Biochemist: The target is a TetR family transcriptional regulator from Marinobacterium, and the binder is a 71-residue minibinder.

Target: MYQQAFAGFVQRMATATSAALDVSESPDVALVNFFHAIMDIYFDEDSAVGCFVFCTTVAETGNHPEFQNALHAVIEKLDAALSEYFQNAQHANLIRAESDVQALATLTQGLLQHIAIRARAGDSKEELLKRVKSGLSAILDHHCSNSLGNCE

Starting design: SSLSADLVVLVLLMFALDFASAALRKGGDDSDAAKRLLKAIEAALDDMDDEDDDDDDDEDIFEKLADFFSS

Predicted structure:
């Protein structure tokens, strides 16, 4: 069971690498594409990934410090990667210079985990895409610059 | 390594953590497998920190995890 689900997951993740987070697109487009690729994985019928990692790992951290430490490290690296994206966007004048890129990264990861929880709770992919777009709009509100971006 | 590749690896490591957690809870031989997988996850996280100039680290992580699940 887990081996077959994992092999399917690896294949989906290889496809998702084509959804690069860089500054060639406005932040709202780049982030919607990133979330869409992740959601394609969540809703893949051939995958047992329907139970999102953080749901299971969080339940085990209370008794197993090594799993708590690994979870913390993954979360920290996800925040750092998202912060780097927002910093790159800021340097490209797509995000205002005074914006707090760590806060933007934290909110974006929070949205990612929220969507994973709702997918497990049975929300449809279409409903979640709407939440992704409105959530990203709220996160990016007043942070985008008009020099290269179209964020409103 | 590119930022997109880093994010793919991190999502893969999240999935691997879920497998290890489930195996640890099941116990027995699966508990030993869970501990080995956690060690592989820790090594992959450490490799991402070392600013390796070898781009094949991302491919190595995928191959190591695939080999683990195939054995």
């Amino acid at each position: 069971m887990y081996q077959q689900a994992f092999a399917g997951f690896v294949q989906r993740m290889a496809t998702a690498t084509s959804a690069a987070l860089d500054v060639s697109e406005s932040p709202d487009v780049a982030l919607v594409n990133f979330f869409h690729a992740i959601m394609d994985i969540y809703f893949d019928e051939d995958s047992a990934v329907g139970c999102f990692v953080f749901c299971t790992t969080v339940a085990e951290t209370g008794n197993h410090p090594e799993f708590q430490n690994a979870l913390h490290a993954v979360i920290e690296k996800l925040d750092a990667a998202l912060s780097e994206y927002f910093q790159n966007a800021q340097h490209a004048n797509l995000i205002r210079a005074e914006s707090d890129v760590q806060a933007l990264a934290t909110l974006t990861q929070g949205l990612l985990q929220h969507i994973a929880i709702r997918a497990r709770a049975g929300d449809s992919k279409e409903e979640l895409l709407k939440r992704v777009k409105s959530g990203l709009s709220a996160i990016l509100d007043h942070h985008c610059s008009n020099s290269l971006g179209n964020c409103e | 390594s590119s930022l997109s590749a880093d994010l793919v690896v991190l999502v893969l490591l999240m999935f691997a953590l879920d497998f290890a957690s489930a195996a640890l809870r099941k116990g027995g031989d699966d508990s030993d497998a869970a501990k080995r997988l956690l060690k592989a996850i820790e090594a992959a996280l450490d490799d991402m920190d070392d600013e390796d100039d070898d781009d094949d680290d991302d491919e190595d992580i995928f191959e190591k995890l695939a080999d683990f699940f195939s054995s």

How does the binder sit?

Structural biologist: Its first helix lays a largely hydrophobic face against the target, while its second reaches the target's Phe67, Val74 and Lys77, and its third meets Gln3 and Phe6. All structures and binding effects here are model predictions, not experimental findings.

Biochemist: The first trial combines D18T, F19M and S21H. Is that a stronger binder?

Structural biologist: No, it is predicted to be weaker. In the binder's first helix, Asp18 originally touches target Thr56, Phe19 meets Tyr2 and Phe6, and Ser21 hydrogen-bonds to Thr57. The variant has no reliable pose, and no single replacement can be blamed.

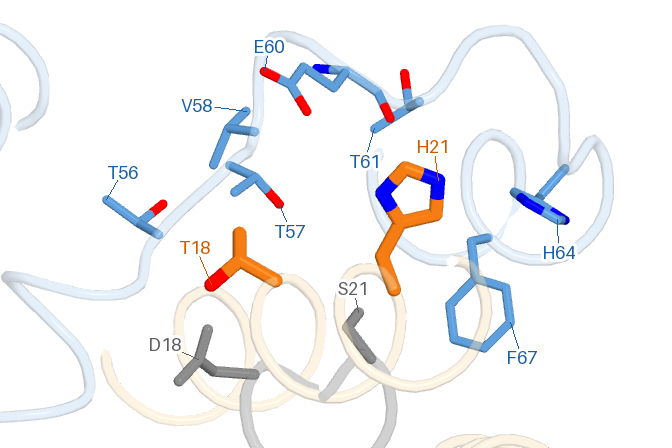
S21H and D18T near target Thr56, Thr57 and Glu60, with old side chains gray, new ones orange and target residues blue. These views use one predicted model apiece and draw its polar contacts as dashes; the text goes by what most predictions agree on, which may be fewer bonds.

Biochemist: Does L24R tighten or loosen the modelled complex?

Structural biologist: It loosens it. Binder Leu24, further along that helix, rests on target His64 and Phe67. With arginine the placement becomes uncertain; perhaps a long, charged side chain fits poorly against those rings.

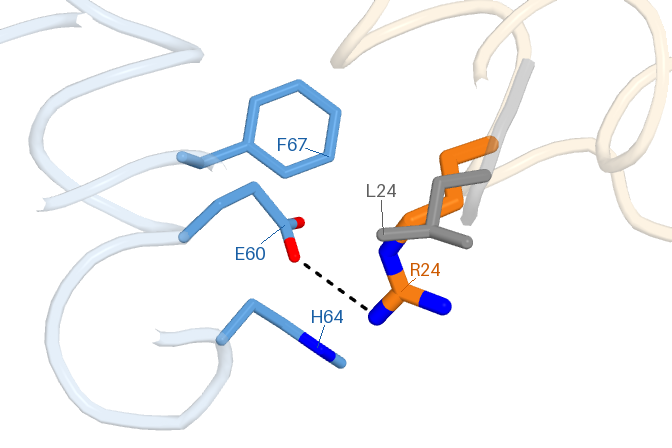
L24R beside target Glu60, His64 and Phe67.

Biochemist: Is F19L bad news for binding?

Structural biologist: Neither good nor bad, by prediction. Leucine gives up target Tyr2 and only grazes Phe6, suggesting that the original ring contributes little.

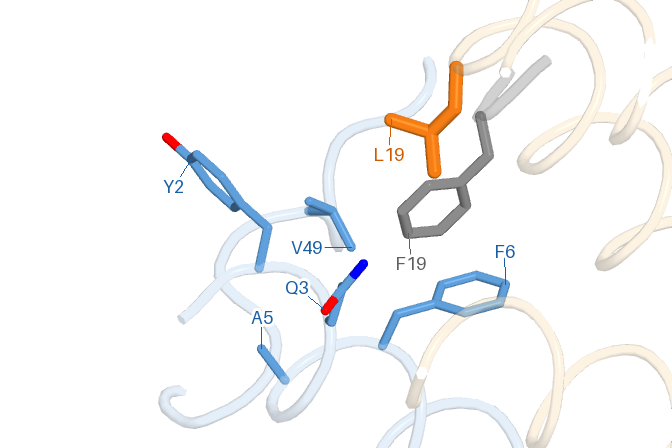
F19L near target Tyr2 and Phe6.

Biochemist: Is L45D likely to gain or lose affinity?

Structural biologist: The prediction is a loss. Leu45, in the binder's second helix, covers target Val74 and Lys77. Aspartate yields no dependable pose, probably because a nearby lysine cannot make up for lost hydrophobic packing.

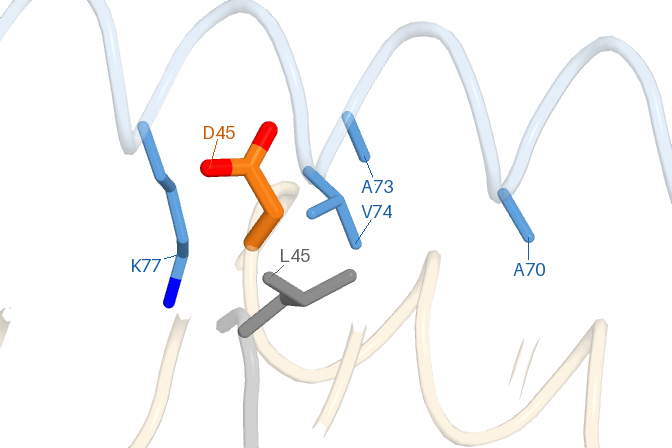
L45D near target Val74 and Lys77.

Biochemist: Does F19Y make a stronger binder?

Structural biologist: No, an equivalent one in the model. Tyrosine keeps target Tyr2 but loses Phe6, so this position again looks tolerant.

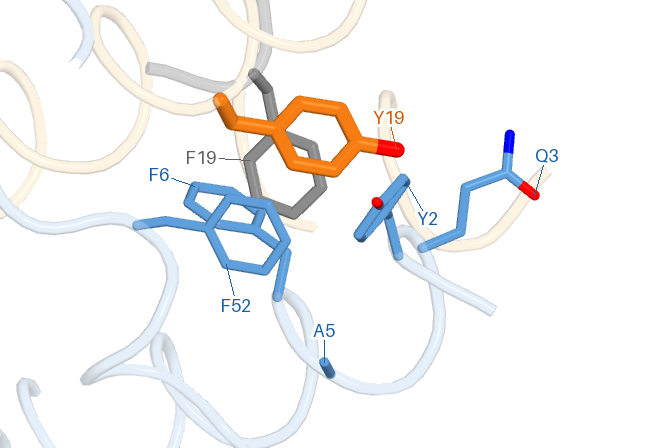
F19Y near target Tyr2 and Phe6.

Biochemist: Do V8F, V11F and F19K together tighten or loosen the complex?

Structural biologist: They tighten the modelled complex, and this becomes the working design. Binder Val8 touches only target Met13, whereas Phe8 adds Val10, Ala14 and Thr17. Binder Phe11 keeps valine's contacts with Met13 and Ile38 and also reaches Phe34, Phe52 and Leu112. Binder Lys19 makes no lasting contact. The rings plausibly fill hydrophobic space that valine leaves empty, but the trial cannot apportion credit.

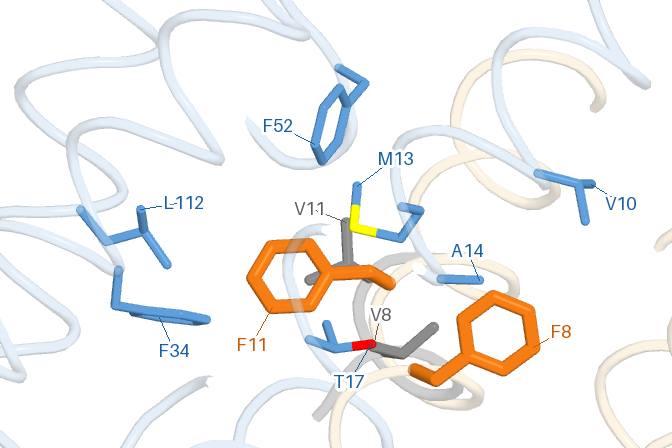
V11F and V8F among target Val10, Met13, Phe34, Phe52 and Leu112.

Biochemist: Is L10I bad news?

Structural biologist: No, it is predicted to help, and it joins the working design. Either side chain at this first-helix position lies against target Lys77 and Leu78. Binder Leu7 picks up target Phe34 while other contacts lapse, so the contacts don't clearly explain the gain.

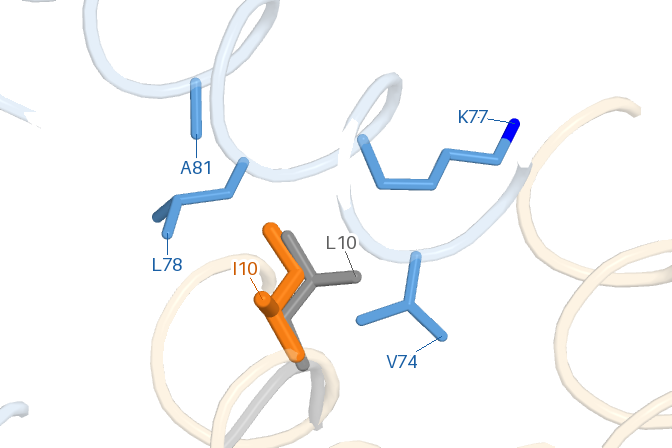
L10I beside target Lys77 and Leu78.

Biochemist: Should F15E gain or lose affinity?

Structural biologist: Neither; predicted affinity holds. Binder Phe15 touches target Phe6, Phe9, Val49 and Phe52, while glutamate retains only Phe9 and Val49. A new hydrogen bond from binder Lys19 to the backbone of target Ala48 may compensate. Phenylalanine stays.

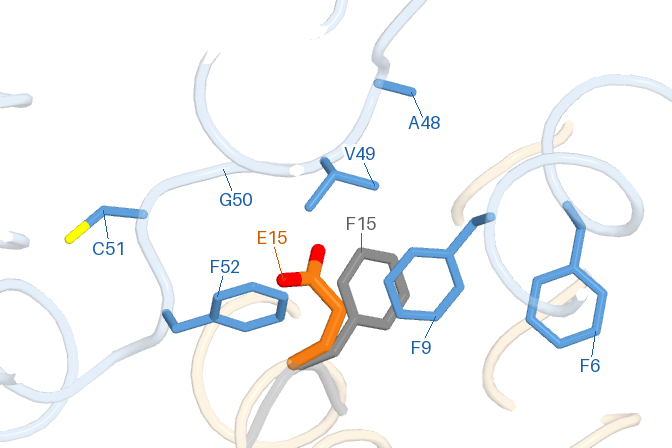
F15E near target Phe6, Phe9, Val49 and Phe52.

Biochemist: Is the M14F variant stronger than the working design?

Structural biologist: Yes, it is predicted to be stronger, and we carry it forward. Binder Met14, midway along the first helix, touches target Phe52 and Val74. Phenylalanine sits among Phe54, Val74, Ile75 and Leu78. A broad, rigid ring probably fills this hydrophobic pocket better, even though binder Ser21 loses its hydrogen bond to target Thr57.

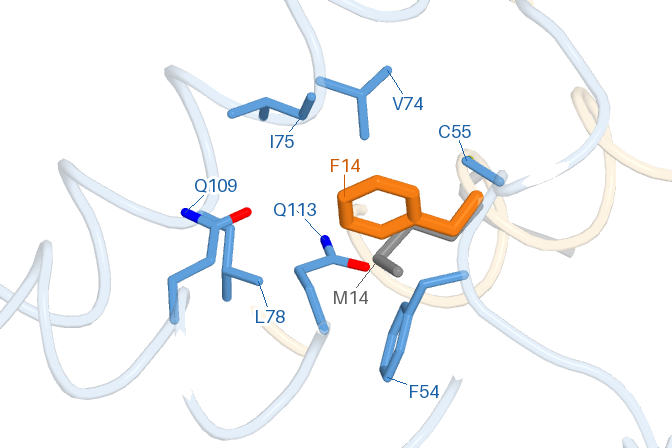
M14F among target Phe54, Val74, Ile75 and Leu78.

Biochemist: Does I10E tighten or loosen the modelled complex?

Structural biologist: It loosens it greatly, leaving no trustworthy pose. Binder Ile10 lies on target Lys77 and Leu78. Glutamate might seem a partner for the lysine, but the site apparently needs a hydrocarbon side chain, and burying a charge is costly.

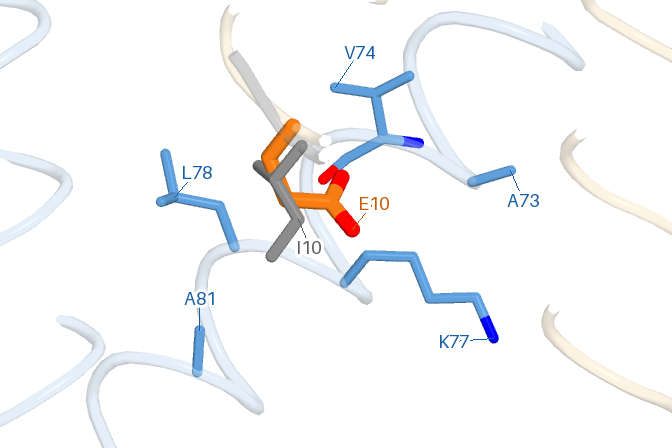
I10E near target Lys77 and Leu78.

Biochemist: Does S71N hurt?

Structural biologist: It makes no real difference to predicted binding. Neither serine nor asparagine at the binder's tail engages the target consistently.

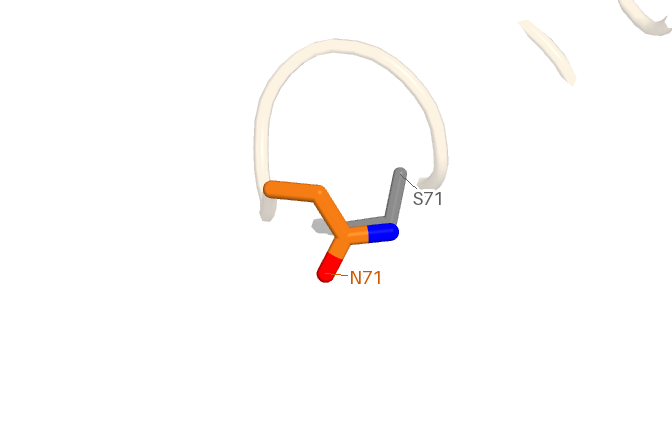
S71N, with no target residue close enough to be drawn.

Biochemist: Would you expect D49F to gain or lose affinity?

Structural biologist: I would expect it to lose. Asp49, in the binder's second helix, forms a salt bridge with target Lys77. Phenylalanine still touches the lysine but cannot pair with its charge, which likely explains the loss.

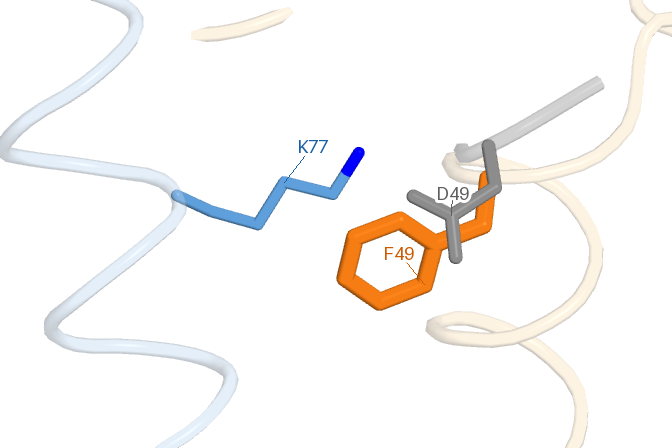
D49F beside target Lys77.

Biochemist: Does L38Y give a stronger binder?

Structural biologist: No, a weaker one by prediction. Leu38, also in the binder's second helix, rests on target Glu66 and Phe67. Tyrosine keeps both, adds Ala70 and hydrogen-bonds to the Glu66 backbone. Binder Leu24 loses target Thr61, but the contacts give no clear reason for the decline.

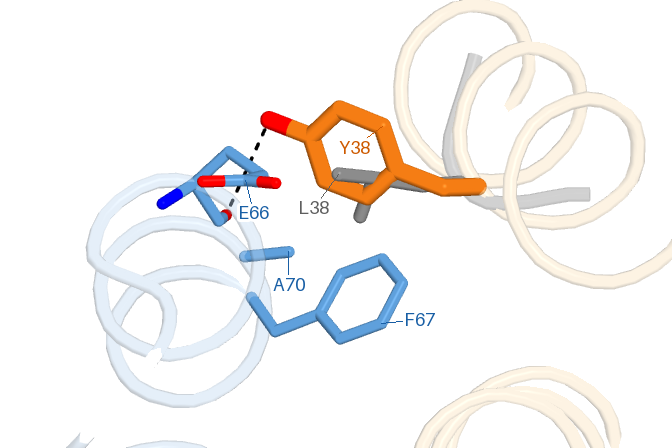
L38Y near target Glu66, Phe67 and Ala70.

Biochemist: In the model, does L17A tighten or loosen the complex?

Structural biologist: It loosens it. Leu17, in the binder's first helix, fits against target Ala70 and Leu71. Alanine reaches neither and merely brushes Thr57 and Phe67, presumably leaving a gap.

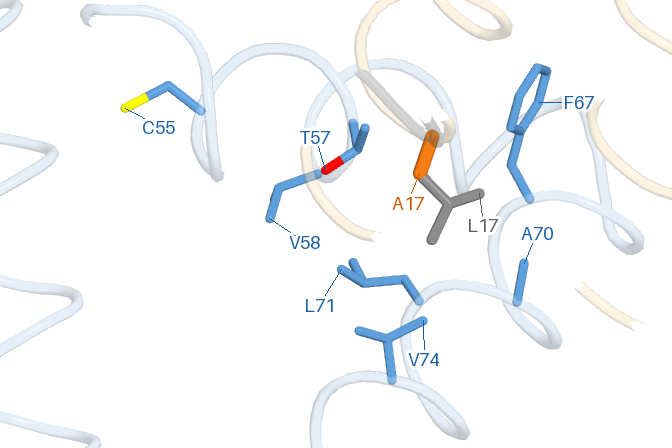
L17A near target Thr57, Phe67, Ala70 and Leu71.

Biochemist: Are L7K, D18E and A34N together bad news?

Structural biologist: Yes, predicted binding is far worse. In the working design, binder Leu7 nestles against target Thr17, Leu21 and Phe34, binder Asp18 hydrogen-bonds to Thr57, and binder Ala34 skims Phe67. The variant cannot be placed reliably. Lysine in a hydrophobic site is a plausible cause, but it isn't tested alone.

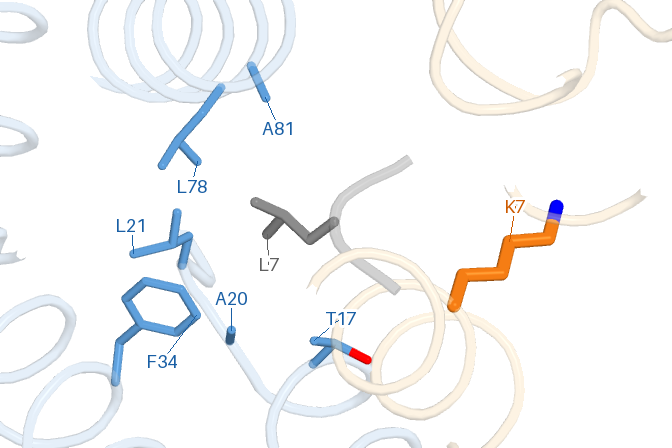
L7K near target Thr17, Leu21 and Phe34, with the variant laid onto the earlier design's pose.

Biochemist: Is E42Y likely to gain or lose affinity?

Structural biologist: Likely neither, in the model. Glu42, in the binder's second helix, hardly reaches target Glu66. Tyrosine rests on Ala70 and hydrogen-bonds to the backbone of Glu66 and Ala70, without evident benefit, so it isn't kept.

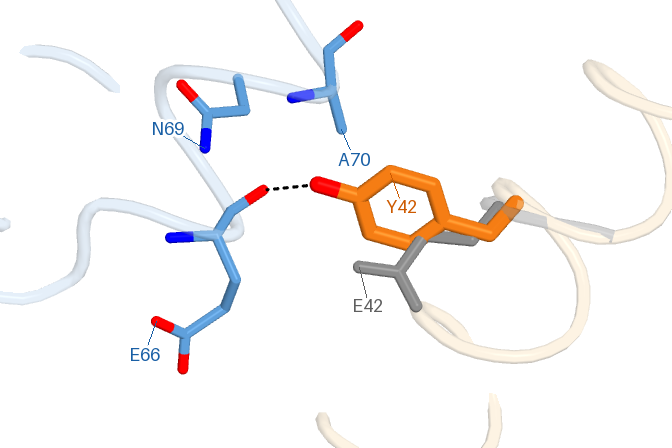
E42Y beside target Glu66 and Ala70.

Biochemist: Is the S21L variant stronger?

Structural biologist: No, it is predicted to be equivalent. Binder Ser21 now touches target Val58, and leucine instead meets Thr57, Thr61 and Phe67. Binder Leu24 loses Thr61, so this may be merely a trade. Serine stays.

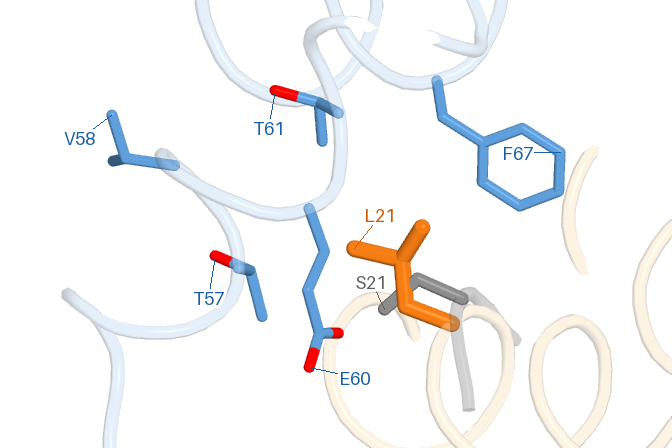
S21L near target Thr57, Val58, Thr61 and Phe67.

Biochemist: Do S4D, L7F and F62M tighten or loosen the complex?

Structural biologist: Neither; modelled binding is about unchanged, so we keep none. Binder Asp4 lacks serine's hydrogen bond to the backbone of target Thr17. Binder Phe7 keeps leucine's contacts and adds target Leu78, Ala81 and Leu82. In the binder's third helix, Met62 holds target Val10 but loses Phe6. Gains and losses may cancel.

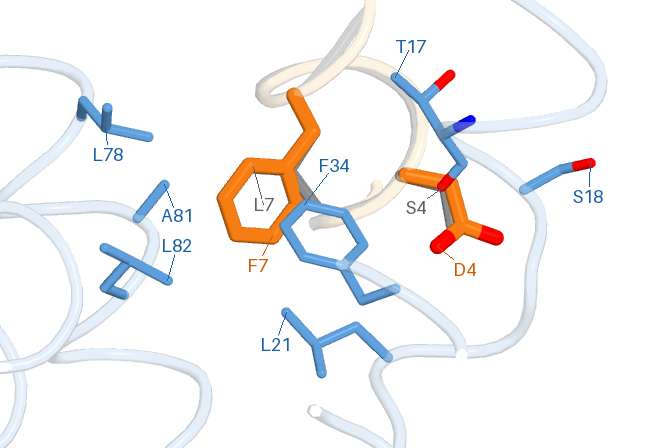
L7F and S4D near target Thr17, Leu21, Phe34 and Leu78.

Biochemist: Is L24N bad news?

Structural biologist: Neither good nor bad, by prediction. Asparagine gives up leucine's contacts with target Thr61 and His64, keeps Phe67 and hydrogen-bonds to Glu60. Polarity is apparently acceptable here, so arginine's trouble may be its length or charge. Leucine stays.

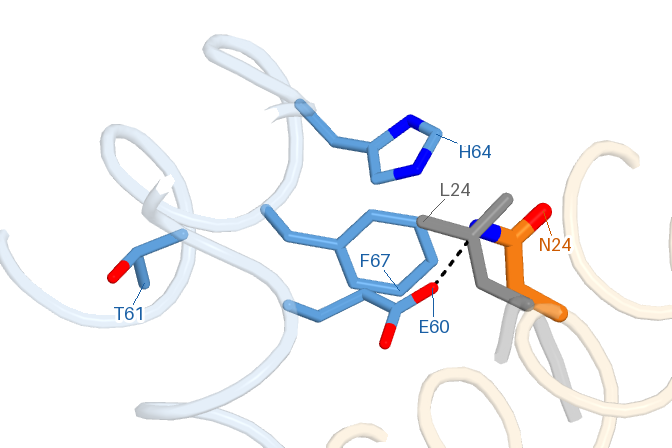
L24N near target Glu60, Thr61, His64 and Phe67.

Biochemist: Which design is best overall?

Structural biologist: The one carrying V8F, L10I, V11F, M14F and F19K. It is predicted to bind far better than the start, with a confidently modelled interface.

Final design: SSLSADLFVIFLLFFALDKASAALRKGGDDSDAAKRLLKAIEAALDDMDDEDDDDDDDEDIFEKLADFFSS

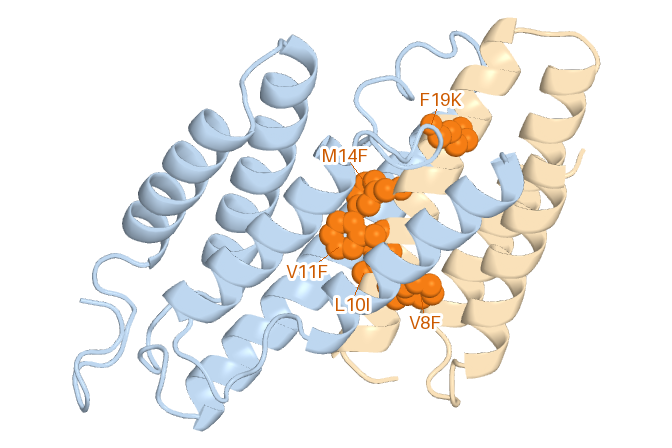
The whole final complex, with the target pale blue, the binder pale orange and side chains that differ from the start as orange spheres.

Biochemist: What does this target want from a binder?

Structural biologist: The predictions favor a first helix with large hydrophobic side chains. That means binder Phe14 in the pocket by target Phe54 and Leu78, Ile10 against Lys77 and Leu78, and Leu17 on Ala70 and Leu71. Binder Phe8 and Phe11 around target Met13 are favored as part of a combination, and position 7 appears to accept leucine or phenylalanine. On the binder's second helix, they favor leucines at 38 and 45, with Asp49 pairing with target Lys77.

They argue against acidic side chains at binder positions 10 and 45, alanine at 17, arginine at 24, tyrosine at 38 and phenylalanine at 49. Positions 15, 19, 21, 42 and 71 tolerate the single replacements tried, and extra contacts alone do not ensure better predicted binding.